# A minibinder against a SinR/Xre family regulator

The surface our binder covers lies in the C-terminal part of the target, a SinR/Xre family transcription regulator from Bacillales. It consists of helices rich in hydrophobic side chains, an extended loop between them, and a fringe of charged residues.

Here is the target: MLNKRLSLLRKEHNLKQEELAKILGVARTTYGMYEQGKRNPDYETLQKIADYFNVTADYLLGRSDDPNQNEDENFDPLEELKQFMIENNMQGTDLGFYDIEKWKQLSREDIEDVKKHFEYVLHRARERNKENK

And here is the starting binder, with a helix and four strands: NPPIPVDVVFFELNRREVEELIEELKRRGIPFLIFSLEDEGEEYFFFLMFDENGIVIVAVRLIPD

Predicted complex (target, then binder):
Amino acid sequence: MLNKRLSLLRKEHNLKQEELAKILGVARTTYGMYEQGKRNPDYETLQKIADYFNVTADYLLGRSDDPNQNEDENFDPLEELKQFMIENNMQGTDLGFYDIEKWKQLSREDIEDVKKHFEYVLHRARERNKENK
Amino acid sequence: NPPIPVDVVFFELNRREVEELIEELKRRGIPFLIFSLEDEGEEYFFFLMFDENGIVIVAVRLIPD
Repeated sequence: MLNKRLSLLRKEHNLKQEELAKILGVARTTYGMYEQGKRNPDYETLQKIADYFNVTADYLLGRSDDPNQNEDENFDPLEELKQFMIENNMQGTDLGFYDIEKWKQLSREDIEDVKKHFEYVLHRARERNKENK
Repeated sequence: NPPIPVDVVFFELNRREVEELIEELKRRGIPFLIFSLEDEGEEYFFFLMFDENGIVIVAVRLIPD
């Protein structure tokens, strides 16, 4: 799986094997063996490949079909937010999804902070309702 | 990386004013997420967006015209 995905990414970026080998700091013949499946890159080289193409190691290893999965292969910031909204009986709309990439790049820590601020907002809204009775 | 700052702003708006807010955000090219909630007979809208400093949550309680 790695050898096929590596070849695909290289071709999509219009790179020759020699050029990518130079970027990775490996001999061209060693790189050729990666794409032939005759040799696997070590961990450092695998990380360089993932970083260069902006994909996860899990995608390269065939553990995921999504090249943009983070270290936690199940972490999806928008899905986390969606689940939080469902749990709080909120309905989302498709309005305003213009910059979905910014939302997908949020860390788990960022999403937990957004959830905490939402919990505060909901609490405050419910307290104001009690006062207006 | 430090957490992205999150700010909260509260409004009470009627439905026409909510629609105007949506149209103004679109006109300015400001991307946003919007969620609605009905709770104890009250209707709320929550707008989530990025500004230059981080994330802003605009909480709106819907009021009659």

Every structure here is predicted, and every verdict on binding is computed from those models rather than measured. Each trial makes its substitutions in the best design so far and is compared with it.

## Trial 1: Phe10→Gln and Met49→Ile

As a result of Phe10→Gln and Met49→Ile, predicted affinity holds. The binder's Phe10 rests against the target's Val121 and Arg124, whereas glutamine only grazes Val121. Position 49 stays off the interface either way. The ring seems dispensable in this pairing, but we keep the starting design.

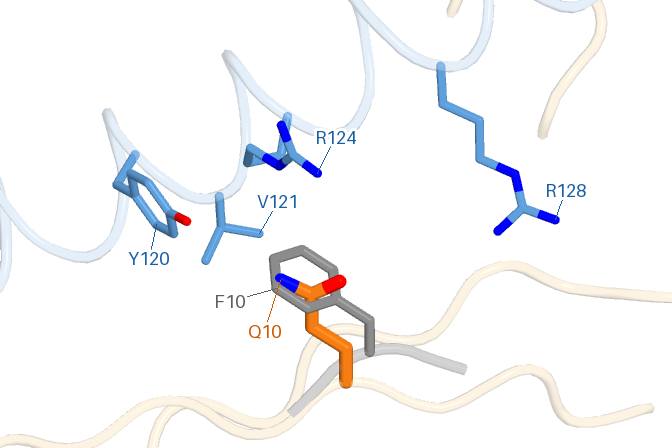
Phe10→Gln beside the target's Val121 and Arg124, with the old side chain gray, the new one orange and target residues blue. These views use one predicted model apiece and draw its polar contacts as dashes; the text goes by what most predictions agree on, which may be fewer bonds.

## Trial 2: Phe46→Ile

Phe46→Ile is expected to weaken the complex greatly. On the binder's third strand, Phe46 spans the target's Met90, Phe118, Val121 and Leu122. Isoleucine loses Val121 and Leu122, and the binder's backbone hydrogen bonds to the target's Asp110 and His117 also go. Being hydrophobic is apparently not enough: this patch seems to need the ring's breadth. Phe46 stays.

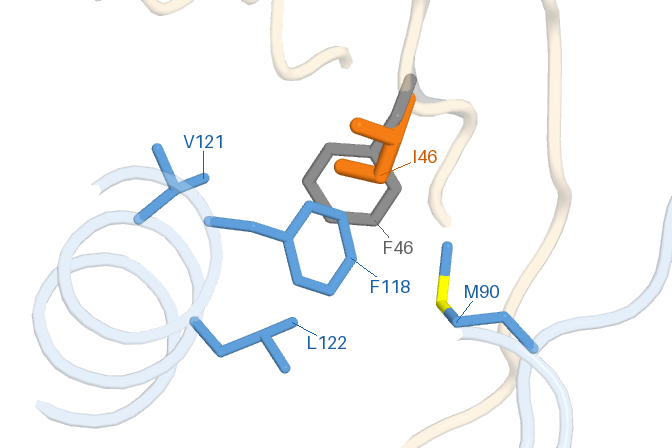
Phe46→Ile among the target's Met90, Phe118, Val121 and Leu122.

## Trial 3: Val6→Ile and Phe32→Tyr

Modelled binding after Val6→Ile and Phe32→Tyr is about the same. On the binder's first strand, the larger Ile6 adds the target's Asp113 and Val114 to its contact with His117, but loses the backbone hydrogen bond there. Tyr32 keeps the target's Gly96 and lets go of Leu95. Gains and losses may cancel, and neither substitution is kept.

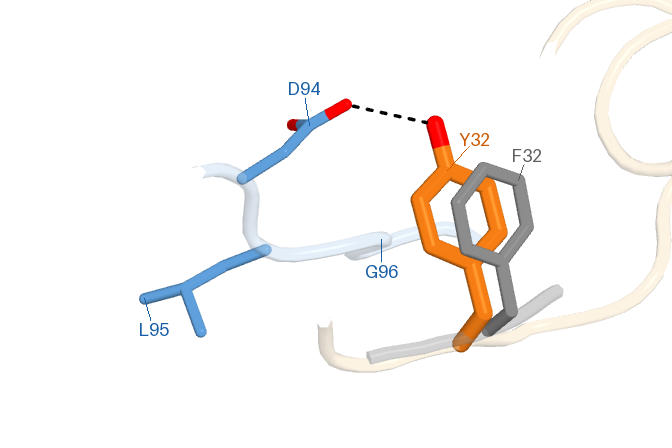
Phe32→Tyr near the target's Leu95 and Gly96.

## Trial 4: Asn14→Thr and Phe50→Arg

Asn14→Thr with Phe50→Arg makes predicted binding weaker. Binder position 14 has no lasting contact in either form. Phe50 lies against the target's Lys102, Trp103 and Leu106, and arginine loses Lys102. A positive charge beside a lysine, replacing a ring on a largely nonpolar surface, is the likelier culprit, though it is not tested alone. We discard both.

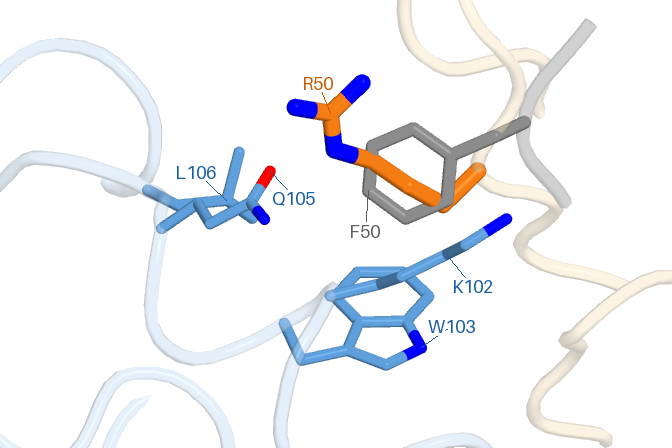
Phe50→Arg beside the target's Lys102, Trp103 and Leu106.

## Trial 5: Leu33→Tyr and Phe35→Tyr

With Leu33→Tyr and Phe35→Tyr, computed affinity holds. Both sit on the binder's second strand. Tyr33 reaches beyond the target's Trp103 to Leu78 and Tyr98, while Tyr35 keeps Met85, Gln91 and Gly92 but loses Met90. There seems to be room for both side chains without any net benefit, so we leave them behind.

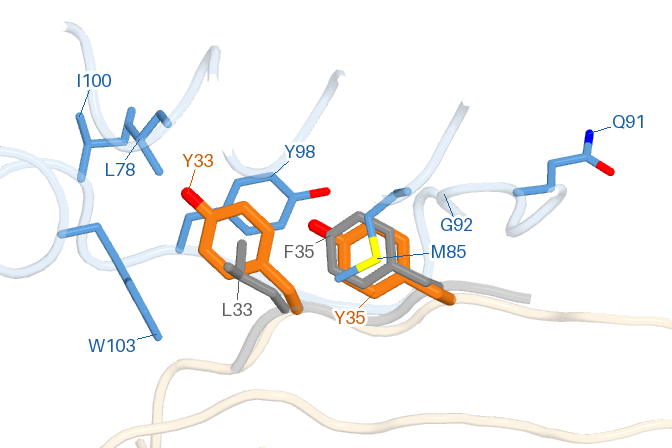
Leu33→Tyr and Phe35→Tyr with the target's Leu78, Met85, Gln91, Tyr98 and Trp103.

## Trial 6: Phe32→Tyr and Ile34→Val

Note that Phe32→Tyr and Ile34→Val are expected to leave the complex about as stable as before. Tyr32 keeps the target's Leu95 and Gly96 and adds a backbone hydrogen bond with Phe97. The shorter Val34 stops leaning on the target's Thr93 and Leu95, yet retains its backbone pairing with Thr93. That pairing may matter more here than side-chain bulk. We keep neither.

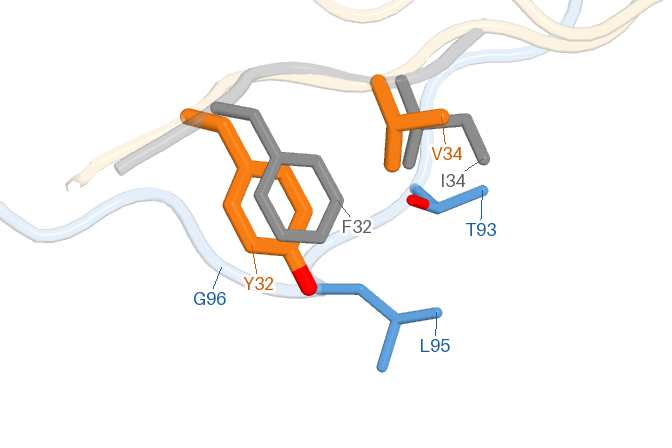
Phe32→Tyr and Ile34→Val along the target's Thr93, Leu95 and Gly96.

## Trial 7: Tyr44→Trp and Phe50→Trp

Predicted binding after Tyr44→Trp and Phe50→Trp is stronger. Trp44 preserves tyrosine's contact with the target's Ala125 and its hydrogen bond to Asn129, and adds Arg128. Trp50 meets the same target residues as phenylalanine: Lys102, Trp103 and Leu106. Meanwhile, the binder's Asp39 trades its salt bridge with the target's Arg126 for hydrogen bonding to Asn129.

Broad indole rings suit the long aliphatic stems of arginine and lysine, which may explain the gain, but we cannot divide the credit. Both tryptophans enter the best design so far.

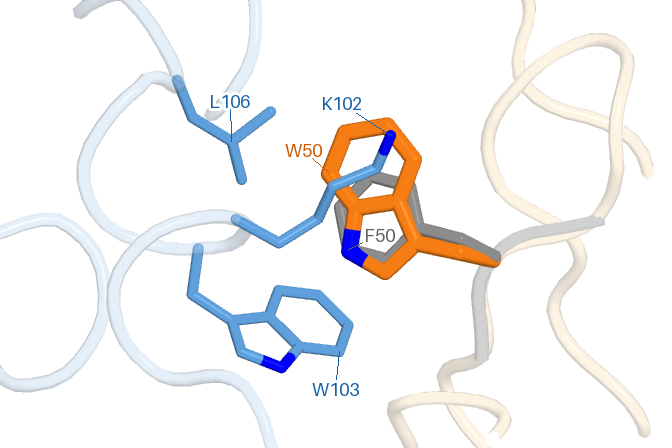
Phe50→Trp against the target's Lys102, Trp103 and Leu106.

## Trial 8: Val6→Ile, Ile34→Val and Asp39→Glu

Together, Val6→Ile, Ile34→Val and Asp39→Glu make modelled binding stronger. Ile6 again trades its backbone hydrogen bond for wider contact with the target's Asp113, Val114 and His117. Val34 gains further hydrogen bonding to the target's Thr93. The longer Glu39 leaves Asn129 and restores the salt bridge to Arg126. That bridge is an appealing explanation, since the other substitutions appeared earlier in neutral pairs, but this trial does not isolate it. All three carry forward.

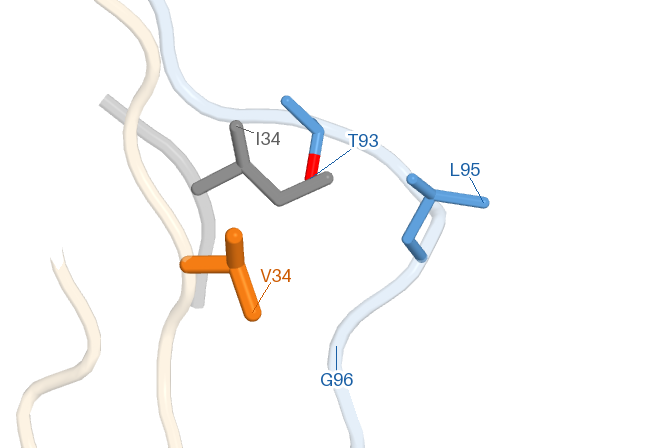
Ile34→Val beside the target's Thr93, Leu95 and Gly96.

## Trial 9: Ile55→Arg

As a result of Ile55→Arg, predicted affinity falls sharply. Ile55, on the binder's fourth strand, touches the target's Leu106. Arginine abandons it for a salt bridge with Asp113, and the binder's Ile4 loses the target's Asp110. The new ion pair probably cannot repay the lost nonpolar contact and the cost of drawing a charge out of water. Ile55 stays.

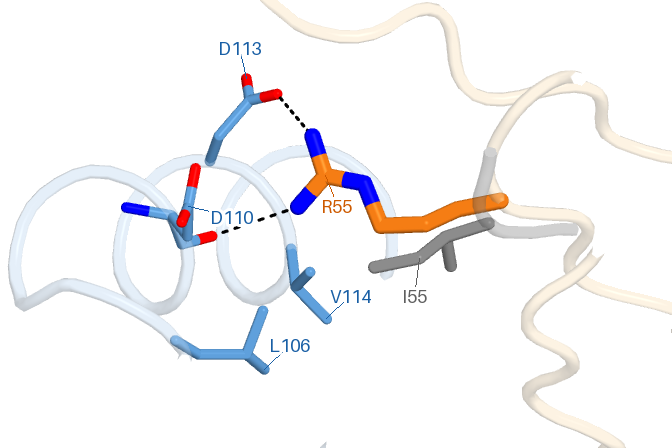
Ile55→Arg near the target's Leu106, Asp110 and Asp113.

## Trial 10: Ile6→Val, Glu39→Ile and Arg61→Leu

Ile6→Val, Glu39→Ile and Arg61→Leu are expected to weaken the complex. Val6 recovers its backbone hydrogen bond to the target's His117 but gives up Asp113 and Val114. Ile39 lies against the target's Ala125, Arg126 and Asn129, with a backbone hydrogen bond to the last, but cannot form a salt bridge. Leu61 meets the target's Arg128, where Arg61 only brushed Asn129 and Asn132. The binder's Trp44 also loses its hydrogen bond to Asn129. Lost polar contacts may be responsible, and we drop all three.

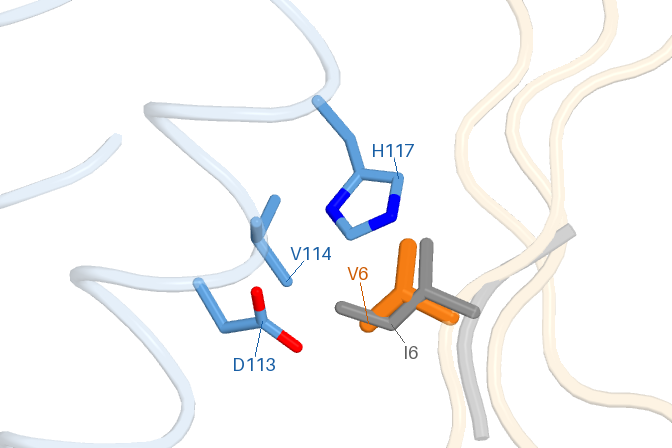
Ile6→Val beside the target's Asp113, Val114 and His117.

## Trial 11: Leu33→Trp

Computed binding after Leu33→Trp is about the same. Leucine touches the target's Trp103, whereas the bulky indole turns to Leu78, Leu81, Lys82 and Tyr98. As with tyrosine at this position, reaching more of the target brings no clear predicted gain. Leu33 stays.

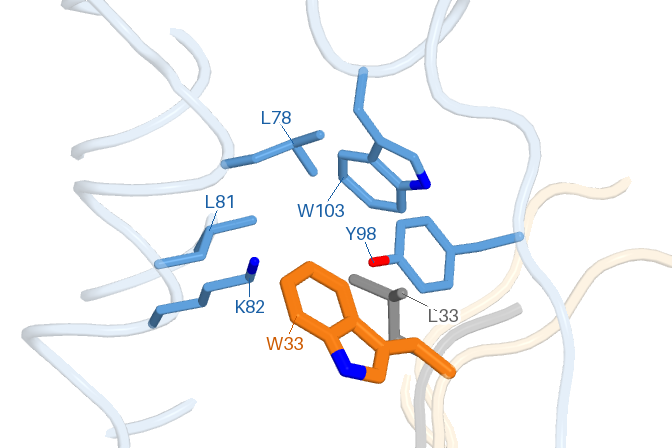
Leu33→Trp among the target's Leu78, Leu81, Lys82, Tyr98 and Trp103.

## Trial 12: Lys26→Glu and Phe32→Ile

Lys26→Glu with Phe32→Ile makes predicted binding little different. From the binder's helix, Lys26 only skims the target's Leu95 and Phe97, and glutamate loses even that. Ile32 keeps the target's Gly96 but not Phe97. These contacts seem to bear little load, and neither substitution is kept.

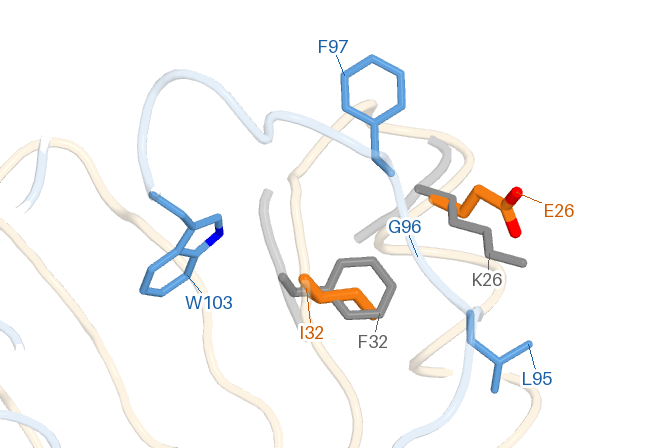
Lys26→Glu and Phe32→Ile near the target's Leu95, Gly96 and Phe97.

## Trial 13: Pro3→Val

After Pro3→Val, modelled affinity holds. Near the binder's N terminus, proline and valine alike only brush the target's Asp113, so there is probably little to gain or lose. We keep proline.

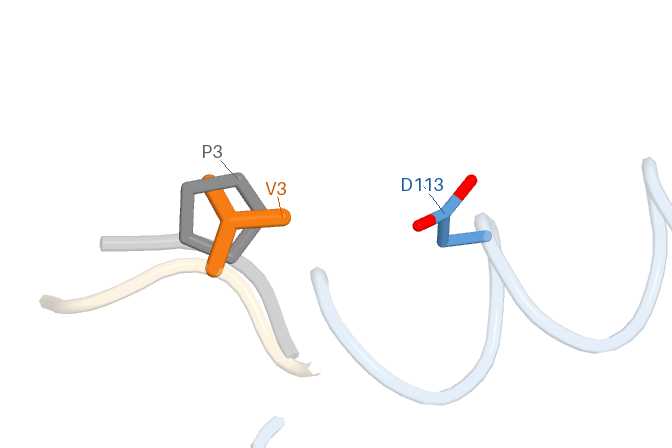
Pro3→Val near the target's Asp113.

## Trial 14: Ile30→Ala

Ile30→Ala is expected to leave the complex essentially unchanged. In this binder loop, isoleucine has no persistent target contact, and alanine comes only faintly into touch with the target's Tyr98. The position looks peripheral, and we keep isoleucine.

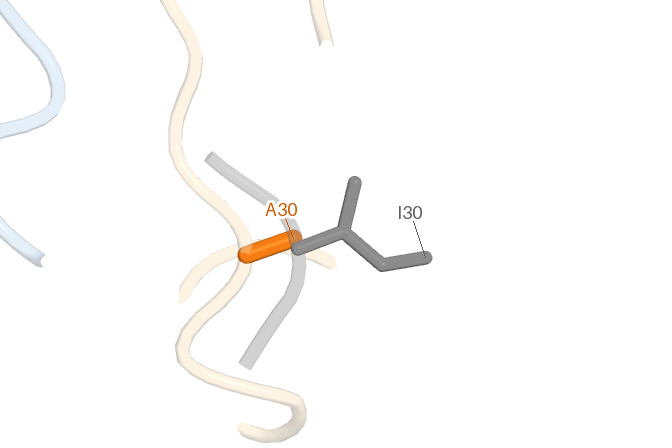
Ile30→Ala, with no target residue close enough to be drawn.

## Trial 15: Phe32→Trp, Glu42→Ser and Phe46→Met

Predicted binding after Phe32→Trp, Glu42→Ser and Phe46→Met is much weaker. Trp32 adds the target's Leu95 and a backbone hydrogen bond with Phe97. Ser42 hydrogen-bonds to the target's Asn129, which glutamate simply rested against. Met46 keeps the target's Met90, Phe118 and Val121 but loses Leu122 and Ala125.

We cannot separate the three effects, but position 46 is the chief suspect: isoleucine there also lost Leu122 and fared very poorly. None is kept.

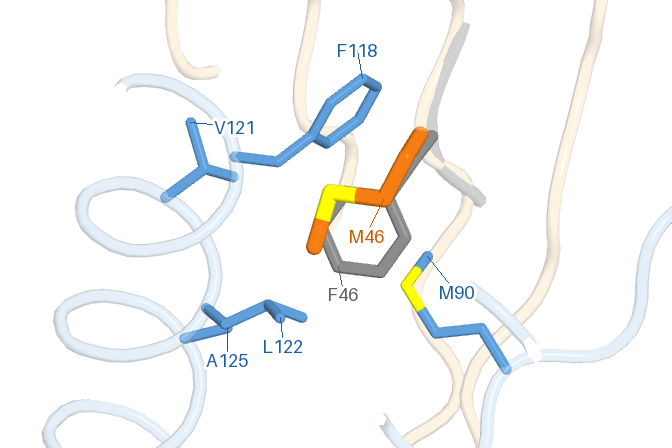
Phe46→Met among the target's Met90, Phe118, Val121, Leu122 and Ala125.

## Trial 16: Lys26→Ile

Lys26→Ile makes computed binding no different. Lysine's faint contact with the target's Leu95 and Phe97 disappears, as it did with glutamate. Charge seems to matter little at this binder position, and Lys26 stays.

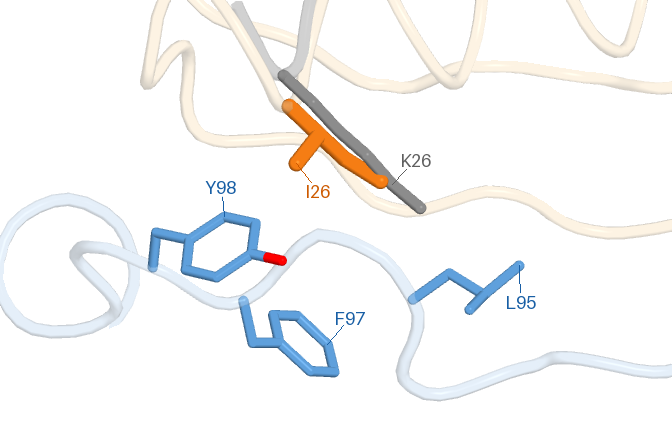
Lys26→Ile near the target's Leu95, Phe97 and Tyr98.

## Trial 17: Pro31→Ser

As a result of Pro31→Ser, predicted affinity increases. In the loop before the binder's second strand, proline merely leans on the target's Asp99. Serine hydrogen-bonds to that residue's backbone and to Trp103. Nearby, the binder's Trp50 gains a backbone hydrogen bond to the target's Lys102, and Val34 reaches Leu95. A small, flexible residue with a hydroxyl plausibly lets this edge settle against polar partners. Ser31 joins the best design so far.

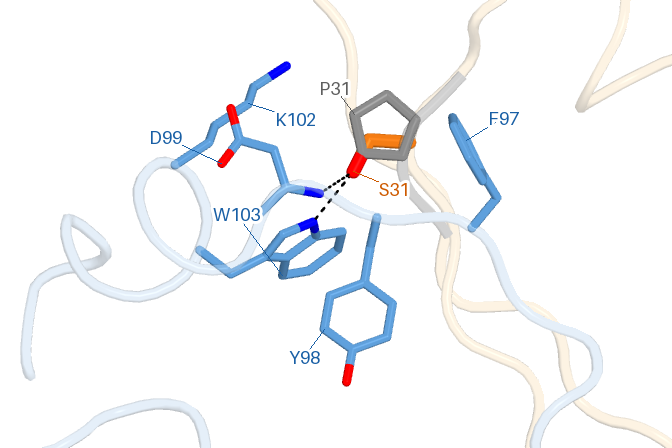
Pro31→Ser beside the target's Asp99, Lys102 and Trp103.

## Trial 18: Glu39→Ser

Glu39→Ser is expected to weaken the complex. The binder's glutamate forms a salt bridge with the target's Arg126, while the short, neutral serine only grazes Asn129. Contacts also shift around the target's Phe97 and Tyr98. This lone substitution supports what isoleucine suggested: a long acidic side chain seems to suit this position. Glu39 stays.

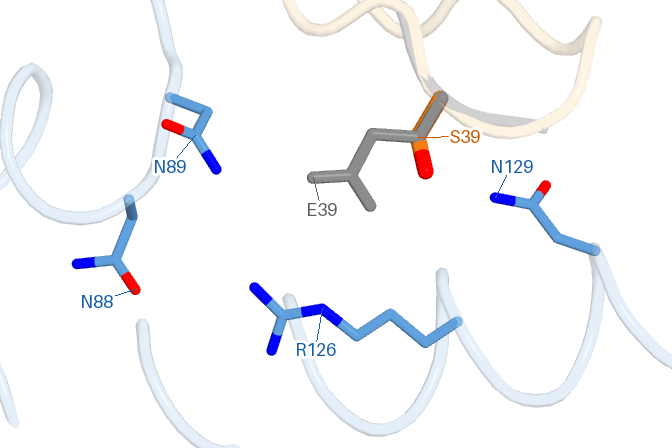
Glu39→Ser near the target's Arg126 and Asn129.

## What this target wants from a binder

The best design overall comes from trial 17 and carries Val6→Ile, Pro31→Ser, Ile34→Val, Asp39→Glu, Tyr44→Trp and Phe50→Trp. Its interface is modelled with confidence, and its predicted binding is far stronger than the starting design's.

Here is its sequence: NPPIPIDVVFFELNRREVEELIEELKRRGISFLVFSLEEEGEEWFFFLMWDENGIVIVAVRLIPD

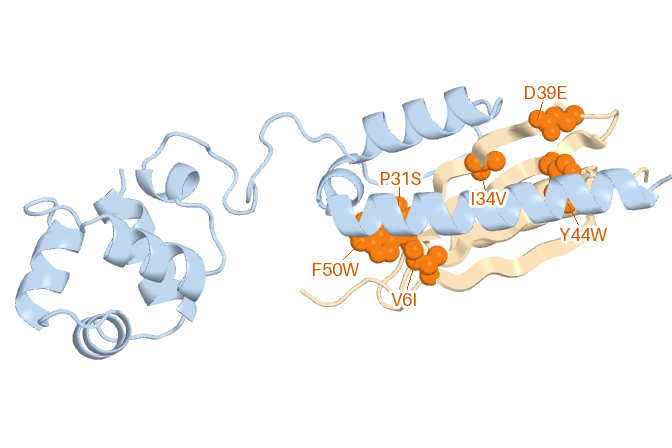
The whole final complex, with the target pale blue, the binder pale orange and side chains that differ from the start as orange spheres.

At the center, the predictions favor phenylalanine at binder position 46, covering the target's Met90, Phe118, Val121 and Leu122, and nonpolar isoleucine at 55, near the target's Leu106. They favor tryptophans at 44 and 50, though only as a pair. The binder's Ile6, Leu48 and Ile57 add hydrophobic contact, and its second strand pairs with the target's loop backbone at Gln91, Thr93 and Phe97.

At the edges, they favor specific polar partners: serine at 31 for the target's Asp99 backbone and Trp103, and glutamate at 39 for its Arg126. Binder positions 3, 26, 30 and 33, and probably 10 and 32, tolerate the substitutions tried.

The predictions argue against trading the ring at 46 for an aliphatic side chain, removing the acid at 39, and placing arginine at 55 or, less certainly, at 50. On this surface, they do not reward a new salt bridge that comes at the cost of a hydrophobic contact.